Side-chain replacements in a minibinder against a DUF3805 protein

The target is a DUF3805 domain-containing protein from Flavobacteriaceae.

Target sequence: MRSYTDEKFGFVFFYPNNWILEKENNIISVYNAENGLGALQFSIFYVGNDNQIDLKVELENFLGDYESVEVEMVNNLAYSTFDNNDRTWKYWLFQNGSSLILTSYNCEIEDKGKEDGVINQILNSFIQSSIS

Starting binder: MEEALSRAERAARYGRLHLLMMRFFREFRGSSEDVADVIEFIAAIDDDEELEILLEQLEKHRGRDEELAEVFRALREIVERRRERRRRQ

Co-folded model of the target and the binder:
């Protein structure tokens, strides 16, 4: 596993050696460029130490007025998944200190679930480093 | 310049577009600079699938139609020009 350290926002996560990481416009993208199926991405917002952030409401605001989309709280983060235009989407929203981290994954519907194990491994390494 | 993208590379482009649009709409305050920035971004998109994704994102923000009127107008014009180009082929 390779590590990524973001000194500006103060977090670390780990990802597979054969995956690539790209950073552009406060968006971090992690994916297997050779034979991967989807992309795991992080968008980082500075929000200060505002303890009034309702993660469920914030993720609902990010996702807009999807009638069939539901946001739920899972282990102190907001989560949602939905299918759109032959693609499946997953979104996670959590807070790390003064940063709000919007995380997404998408792939073709026929590939749904195939990368979940690796995605969850990466996310678990990120979220655990953020909680402390 | 036109290379075949892998599934993961295409997913990265679609996801980045979604995240950029979500950031624009969250940070958009309605200034003329904000409007110009978003229109310039939309105008630079050359992939029809990316434009269709943008159209869907606009539907998610319908409650902000007055606030985003210039952005909606620009996107609709770009999409219509591309649809017309396809009809002429």
């Amino acid at each position: 596993m390779r590590s990524y350290t973001d000194e500006k926002f103060g977090f670390v996560f780990f990802y597979p050696n054969n995956w690539i990481l790209e950073k552009e416009n406060n968006i971090i993208s992690v994916y297997n460029a050779e034979n991967g199926l989807g992309a795991l991405q992080f968008s980082i917002f500075y929000v200060g130490n505002d303890n009034q952030i309702d993660l469920k409401v914030e993720l609902e605001n990010f996702l807009g007025d999807y009638e069939s989309v539901e946001v739920e709280m899972v282990n102190n983060l907001a989560y949602s998944t939905f299918d759109n235009n032959d693609r499946t989407w997953k979104y996670w929203l959590f807070q790390n200190g003064s940063s709000l981290i919007l995380t997404s994954y998408n792939c073709e519907i026929e590939d749904k679930g195939k990368e979940d194990g690796v995605i969850n491994q990466i996310l678990n390494s990120f979220i655990q480093s953020s909680i402390s | 310049m036109e290379e075949a993208l892998s599934r993961a590379e295409r997913a990265a482009r679609y996801g980045r577009l979604h995240l950029l649009m979500m950031r624009f709409f969250r940070e958009f305050r309605g200034s003329s600079e904000d409007v110009a920035d978003v229109i310039e971004f939309i105008a630079a998109i050359d992939d029809d699938e990316e434009l269709e994704i943008l159209l869907e994102q606009l539907e998610k923000h319908r409650g902000r139609d007055e606030e985003l009127a210039e952005v909606f107008r620009a996107l609709r014009e770009i999409v219509e020009r591309r649809r017309e180009r396809r009809r002429r082929q």

All structures and binding effects described here were computed, and none was measured.

The first variant, R7Y/G15A, had much weaker predicted binding than the starting design, which remained the reference. Both positions are in the binder's first helix, where R7 had formed salt bridges with target E110 and D111, and G15 had grazed target Q41, W89 and N106. The variant could not be placed reliably on the target, so lost charge pairing and crowding at position 15 were only possible explanations.

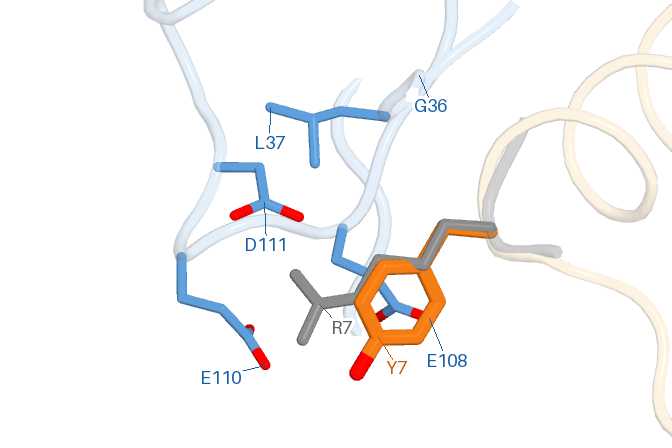
R7Y near target L37, E110 and D111, with the old side chain in gray, the new one in orange and target residues in blue. Only one of the repeated predictions is pictured each time, with dashes for its possible hydrogen bonds; a bond that most other predictions lack is treated as absent in the text.

A12V/K60V strengthened predicted binding and became the reference. In the first helix, V12 kept alanine's contact with target Y31 and its backbone hydrogen bond to target Q41, and also reached target A39. In the third helix, V60 stayed against target Y66 and added packing and a backbone hydrogen bond with target D65. Compact nonpolar side chains may have fitted both sites more closely, though their contributions could not be separated.

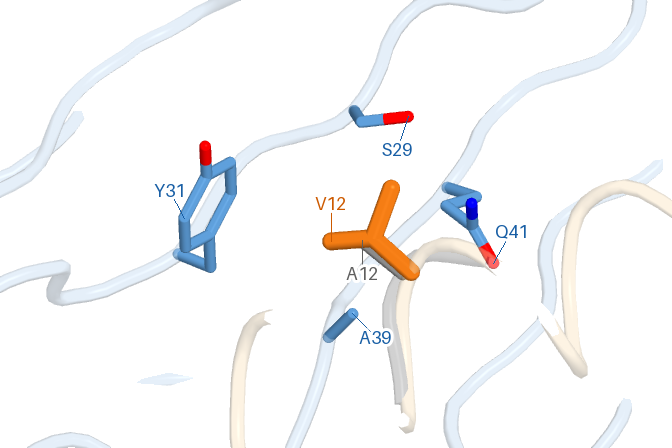
A12V with target S29, Y31, A39 and Q41.

With R7Y/Q57H, predicted binding was weaker. Y7 lay against target L37 and E108 but had no salt bridge to target D111, and binder R10 lost its own to target E108. H57, in the third helix, gained a hydrogen bond to target Y66. Removing a positive charge beside an acidic patch was the likelier cause.

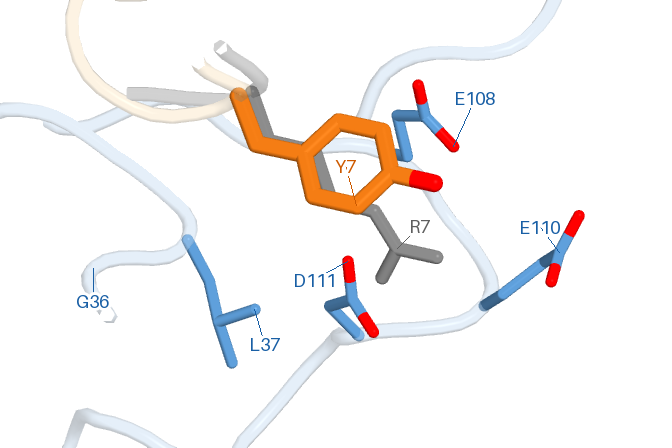
R7Y beside target L37, E108, E110 and D111.

Predicted binding was much weaker for G15S/R23W. S15 formed hydrogen bonds to target Q41 and S104, but binder V12 lost its backbone bond to that glutamine. Farther along the helix, R23 had rested on target F45 and hydrogen-bonded to target S43 and the I44 backbone, whereas W23 found no lasting partner. A side chain at position 15 may have displaced the helix, although the missing arginine could also have mattered.

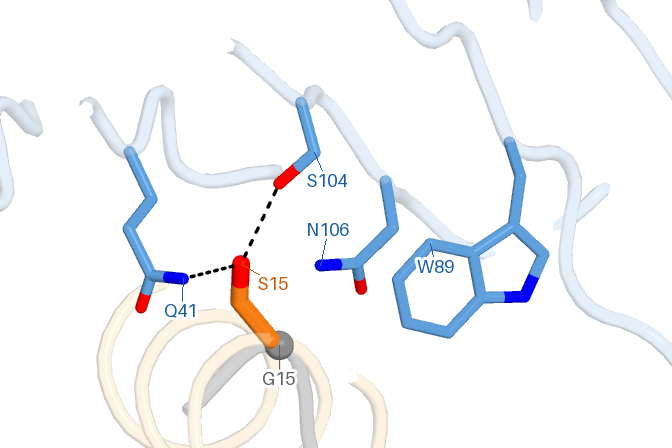
G15S among target Q41, W89, S104 and N106.

G15A/R23K also gave much weaker predicted binding. K23 kept the positive charge and the contact with target F45, but not the hydrogen bonds. A15 pressed against target Q41, while binder V12 again lost its backbone bond and binder L19 lost contact with target Q41 and L102. This suggested that even a methyl group was too much where glycine let the helix lie close.

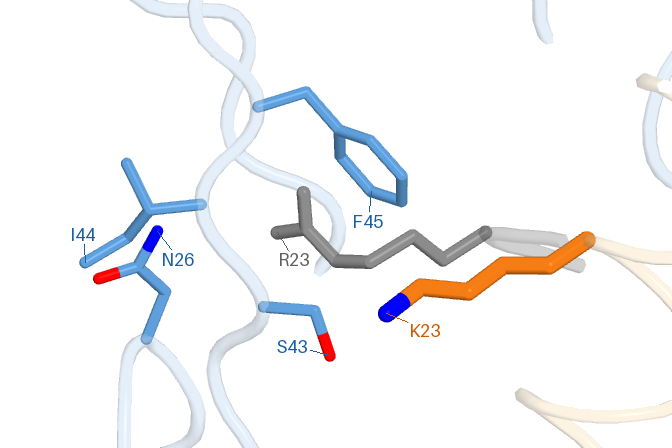
R23K with target N26, S43, I44 and F45.

H18M/R83L produced stronger predicted binding and was carried forward. M18, in the first helix, stayed against target W89 but gave up histidine's hydrogen bond to target Y91. Flexible, nonpolar methionine plausibly suited these aromatic surroundings. Position 83, in the fourth helix, had no persistent target contact before or after, so the contacts could not explain any part it played.

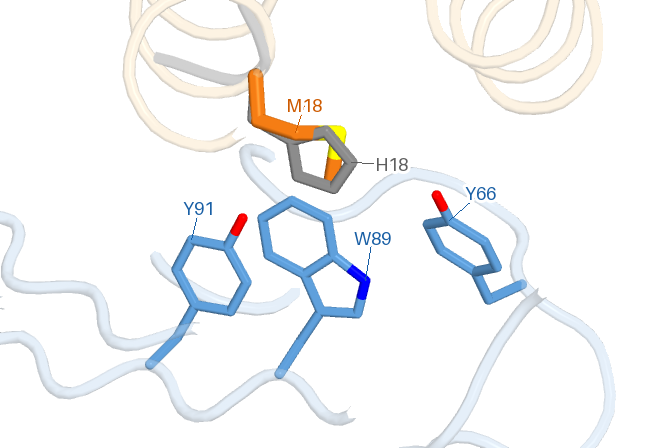
H18M near target Y66, W89 and Y91.

A8Y/A11V left predicted binding about the same, and the reference stayed. Y8 extended along the target's E34 to G36 loop and hydrogen-bonded to its backbone. V11 kept alanine's contacts with target G38 and A39 and its backbone bond to target N106. However, binder R7 lost its contact with target L37 and its salt bridge to target E110, which may have offset the gains.

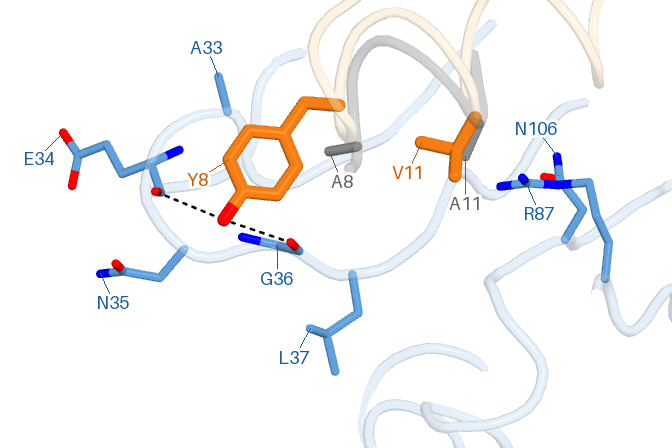
A8Y and A11V with target E34, N35, G36, L37 and N106.

Y14V/M18K made little difference to predicted binding. In the first helix, V14 touched target R87 as tyrosine had, and also target W89. K18 still lay against that tryptophan, presumably through its long carbon chain, and hydrogen-bonded to target Y66. Binder R10 came close to target R87, a pairing of like charges that may have cancelled any benefit.

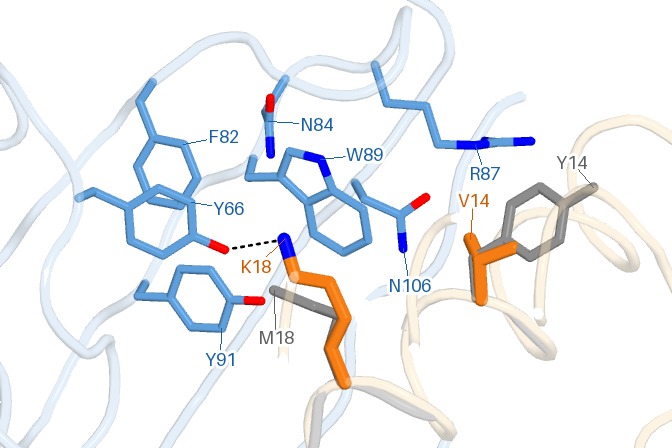
Y14V and M18K with target Y66, R87 and W89.

For R23W/E56R, predicted binding was essentially unchanged. This time W23 hydrogen-bonded to target S43 and lay against target F45 and F62, so aromatic packing may have substituted for arginine's bond to the target backbone. In the third helix, R56 largely gave up glutamate's contacts with target Y66 and N84. Tolerance of W23 here pointed to G15S as the main problem in G15S/R23W.

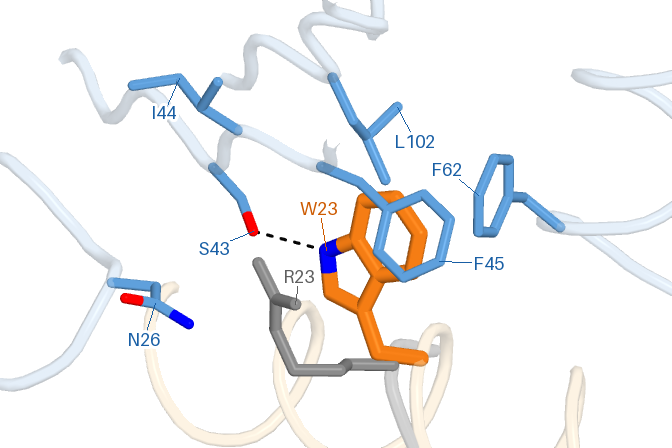
R23W with target S43, I44, F45 and F62.

Predicted binding held about level with A8G/Y14A. G8 only brushed the target loop around G36, which alanine had rested against, while A14 still touched target R87. Binder V12 gained a contact with target S29. The large ring at position 14 appeared dispensable.

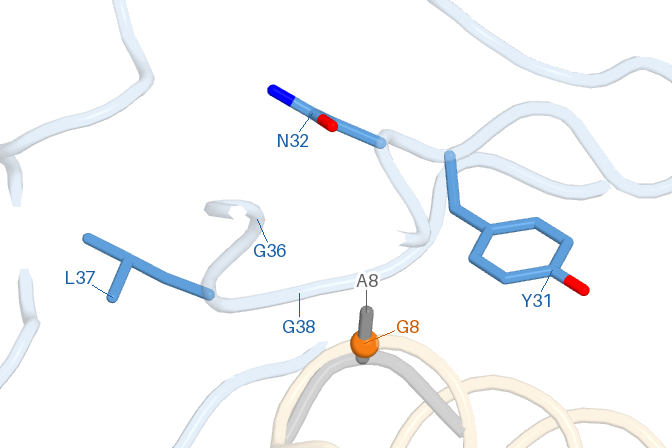
A8G near target Y31, G36, L37 and G38.

A11S/E56S brought no clear change in predicted binding. S11 kept alanine's contacts and added hydrogen bonds to target R87 and the L37 backbone. S56 traded contacts with target Y66 and N84 for a hydrogen bond to target N85. Polar groups give up bonds to water when they enter an interface, which may be why the new bonds earned so little.

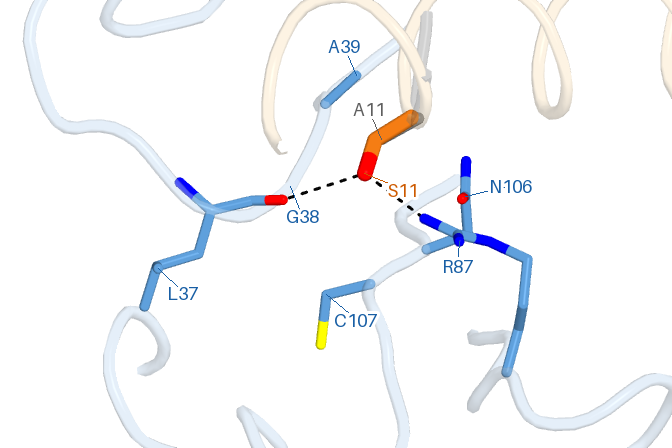
A11S with target L37, G38, A39, R87 and N106.

A11V/L19P made predicted binding much weaker. No trustworthy arrangement of the complex emerged, so there were no new contacts to inspect. Since V11 had been tolerated earlier, proline was the likely cause. It lacks the backbone NH that a helix needs, and it replaced a mid-helix leucine nestled among target I27, Q41, S43 and L102.

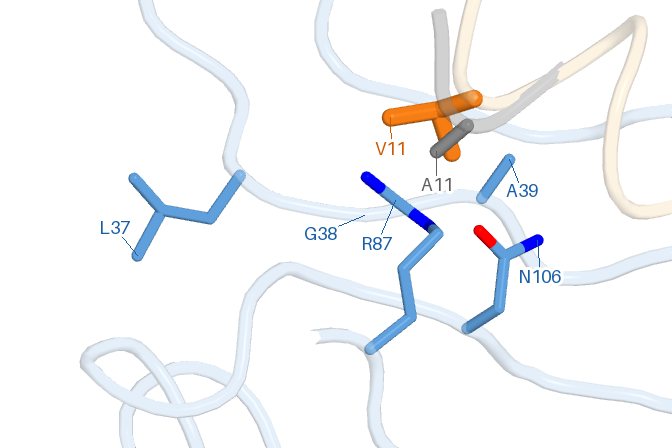
A11V near target G38, A39 and N106.

The M18W/R26L variant showed weaker predicted binding. W18 reached beyond target W89 to Y66, F82 and Y91, but binder Q57 lost a hydrogen bond to that same Y66. In the first helix, L26 kept arginine's contacts with target F45 and F62 but not its salt bridge to target E58. Crowding by tryptophan or a poor fit of leucine could have been responsible.

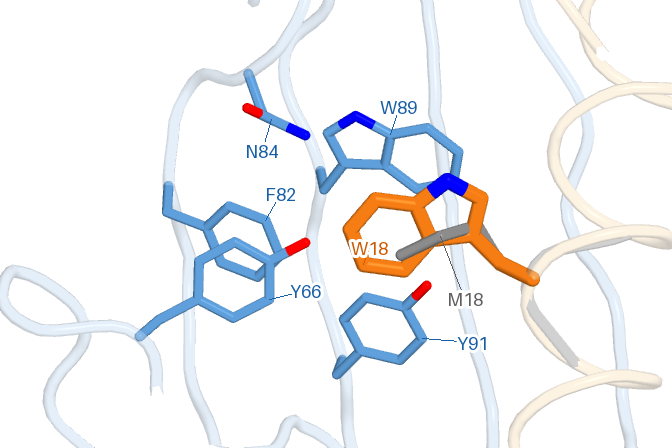
M18W among target Y66, F82, W89 and Y91.

With V12L/E56D, predicted binding stayed near that of the reference. L12 reproduced valine's contacts with target Y31, A39 and Q41, suggesting that the extra carbon found little more to cover. The shorter D56 left target Y66 and hydrogen-bonded to target N84 and N85, again with no evident benefit.

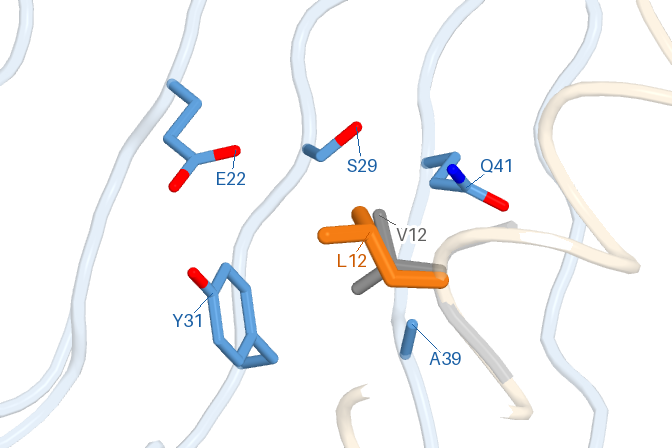
V12L with target Y31, A39 and Q41.

L20Y/Q57Y gave stronger predicted binding, making it the new reference. In the first helix, Y20 had less contact with target I27 than leucine had. Y57 exchanged glutamine's hydrogen bond to target Y66 for packing against that ring and a hydrogen bond to the target's F62 backbone. Binder M18 also reached target Y66, and binder R64 bonded to target N61 and the E60 backbone. Y57 looked the likelier contributor, although it was never tested alone.

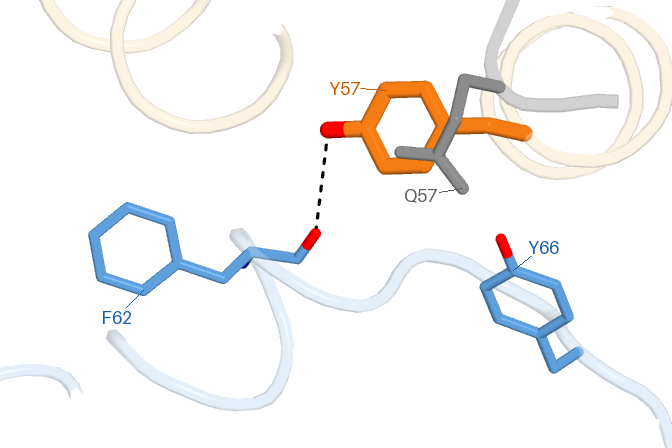
Q57Y with target F62 and Y66.

Y14F/R26A had no appreciable effect on predicted binding. F14 touched target R87 just as tyrosine had. A26 retained contact with target F62 but lost target F45 and the salt bridge to target E58. That bridge therefore seemed optional, making its loss a poor explanation for the M18W/R26L result and shifting suspicion toward W18.

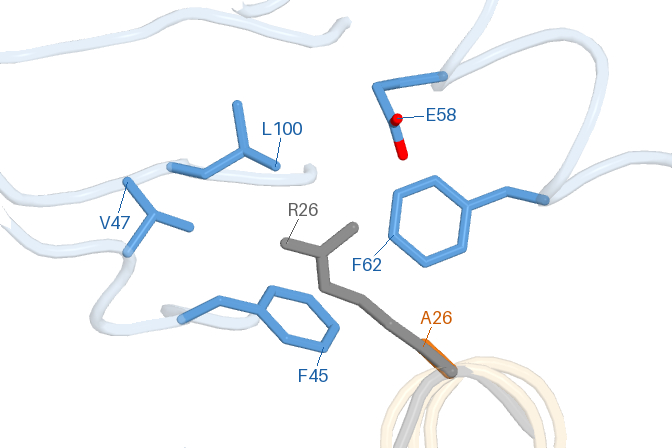
R26A with target F45, E58 and F62.

Predicted binding was stronger with A8G/R62P, and both replacements were kept. G8 only skimmed target Y31 and G36, where alanine had packed. In the loop after the third helix, P62 settled against target D65, whereas arginine had made no steady contact. A8G had brought no gain alongside Y14A, so proline was the more probable source, perhaps by also stiffening the loop.

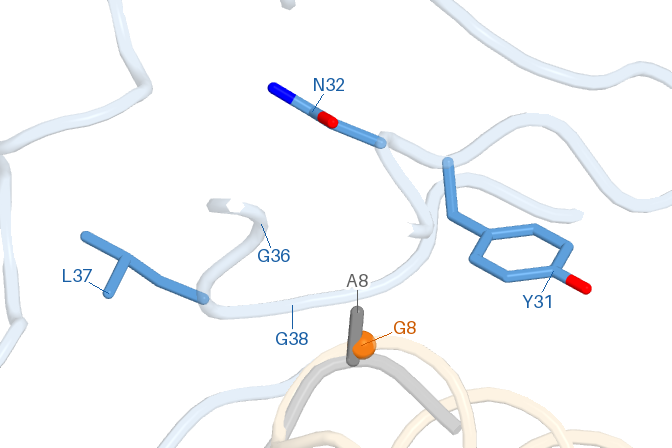
A8G beside target Y31, N32 and G36.

That variant was the best overall, with much stronger predicted binding than the start and a confidently modelled interface. It carried A8G/A12V/H18M/L20Y/Q57Y/K60V/R62P/R83L.

Final binder: MEEALSRGERAVRYGRLMLYMMRFFREFRGSSEDVADVIEFIAAIDDDEELEILLEYLEVHPGRDEELAEVFRALREIVERRLERRRRQ

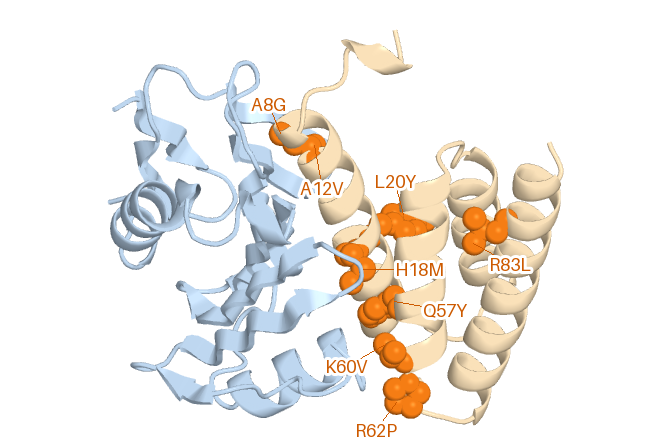
The final complex, with the target in pale blue, the binder in pale orange and side chains that differ from the start as orange spheres.

For this target, the predictions favor a first helix lying close against the strands. That means glycine at binder position 15, a small residue at 11, and valine or leucine at 12 against target Y31 and A39. Nonpolar M18 lies on target W89, while L19 and M22 cover the region around target L102. Arginine is favored at 7, facing target E110 and D111. It also suits 23, where it combines hydrogen bonds with packing on target F45, although tryptophan could stand in.

A second patch, around target F62, D65 and Y66, favors tyrosine at binder position 57, valine at 60 and proline in the loop at 62, though each arrived with another replacement. Binder positions 8, 14 and 56 accepted varied side chains, and 26 accepted alanine. The predictions argue against a side chain at 15, proline at 19, tyrosine at 7 and possibly tryptophan at 18. Extra hydrogen bonds and contacts did not reliably strengthen predicted binding, particularly when neighboring residues lost theirs.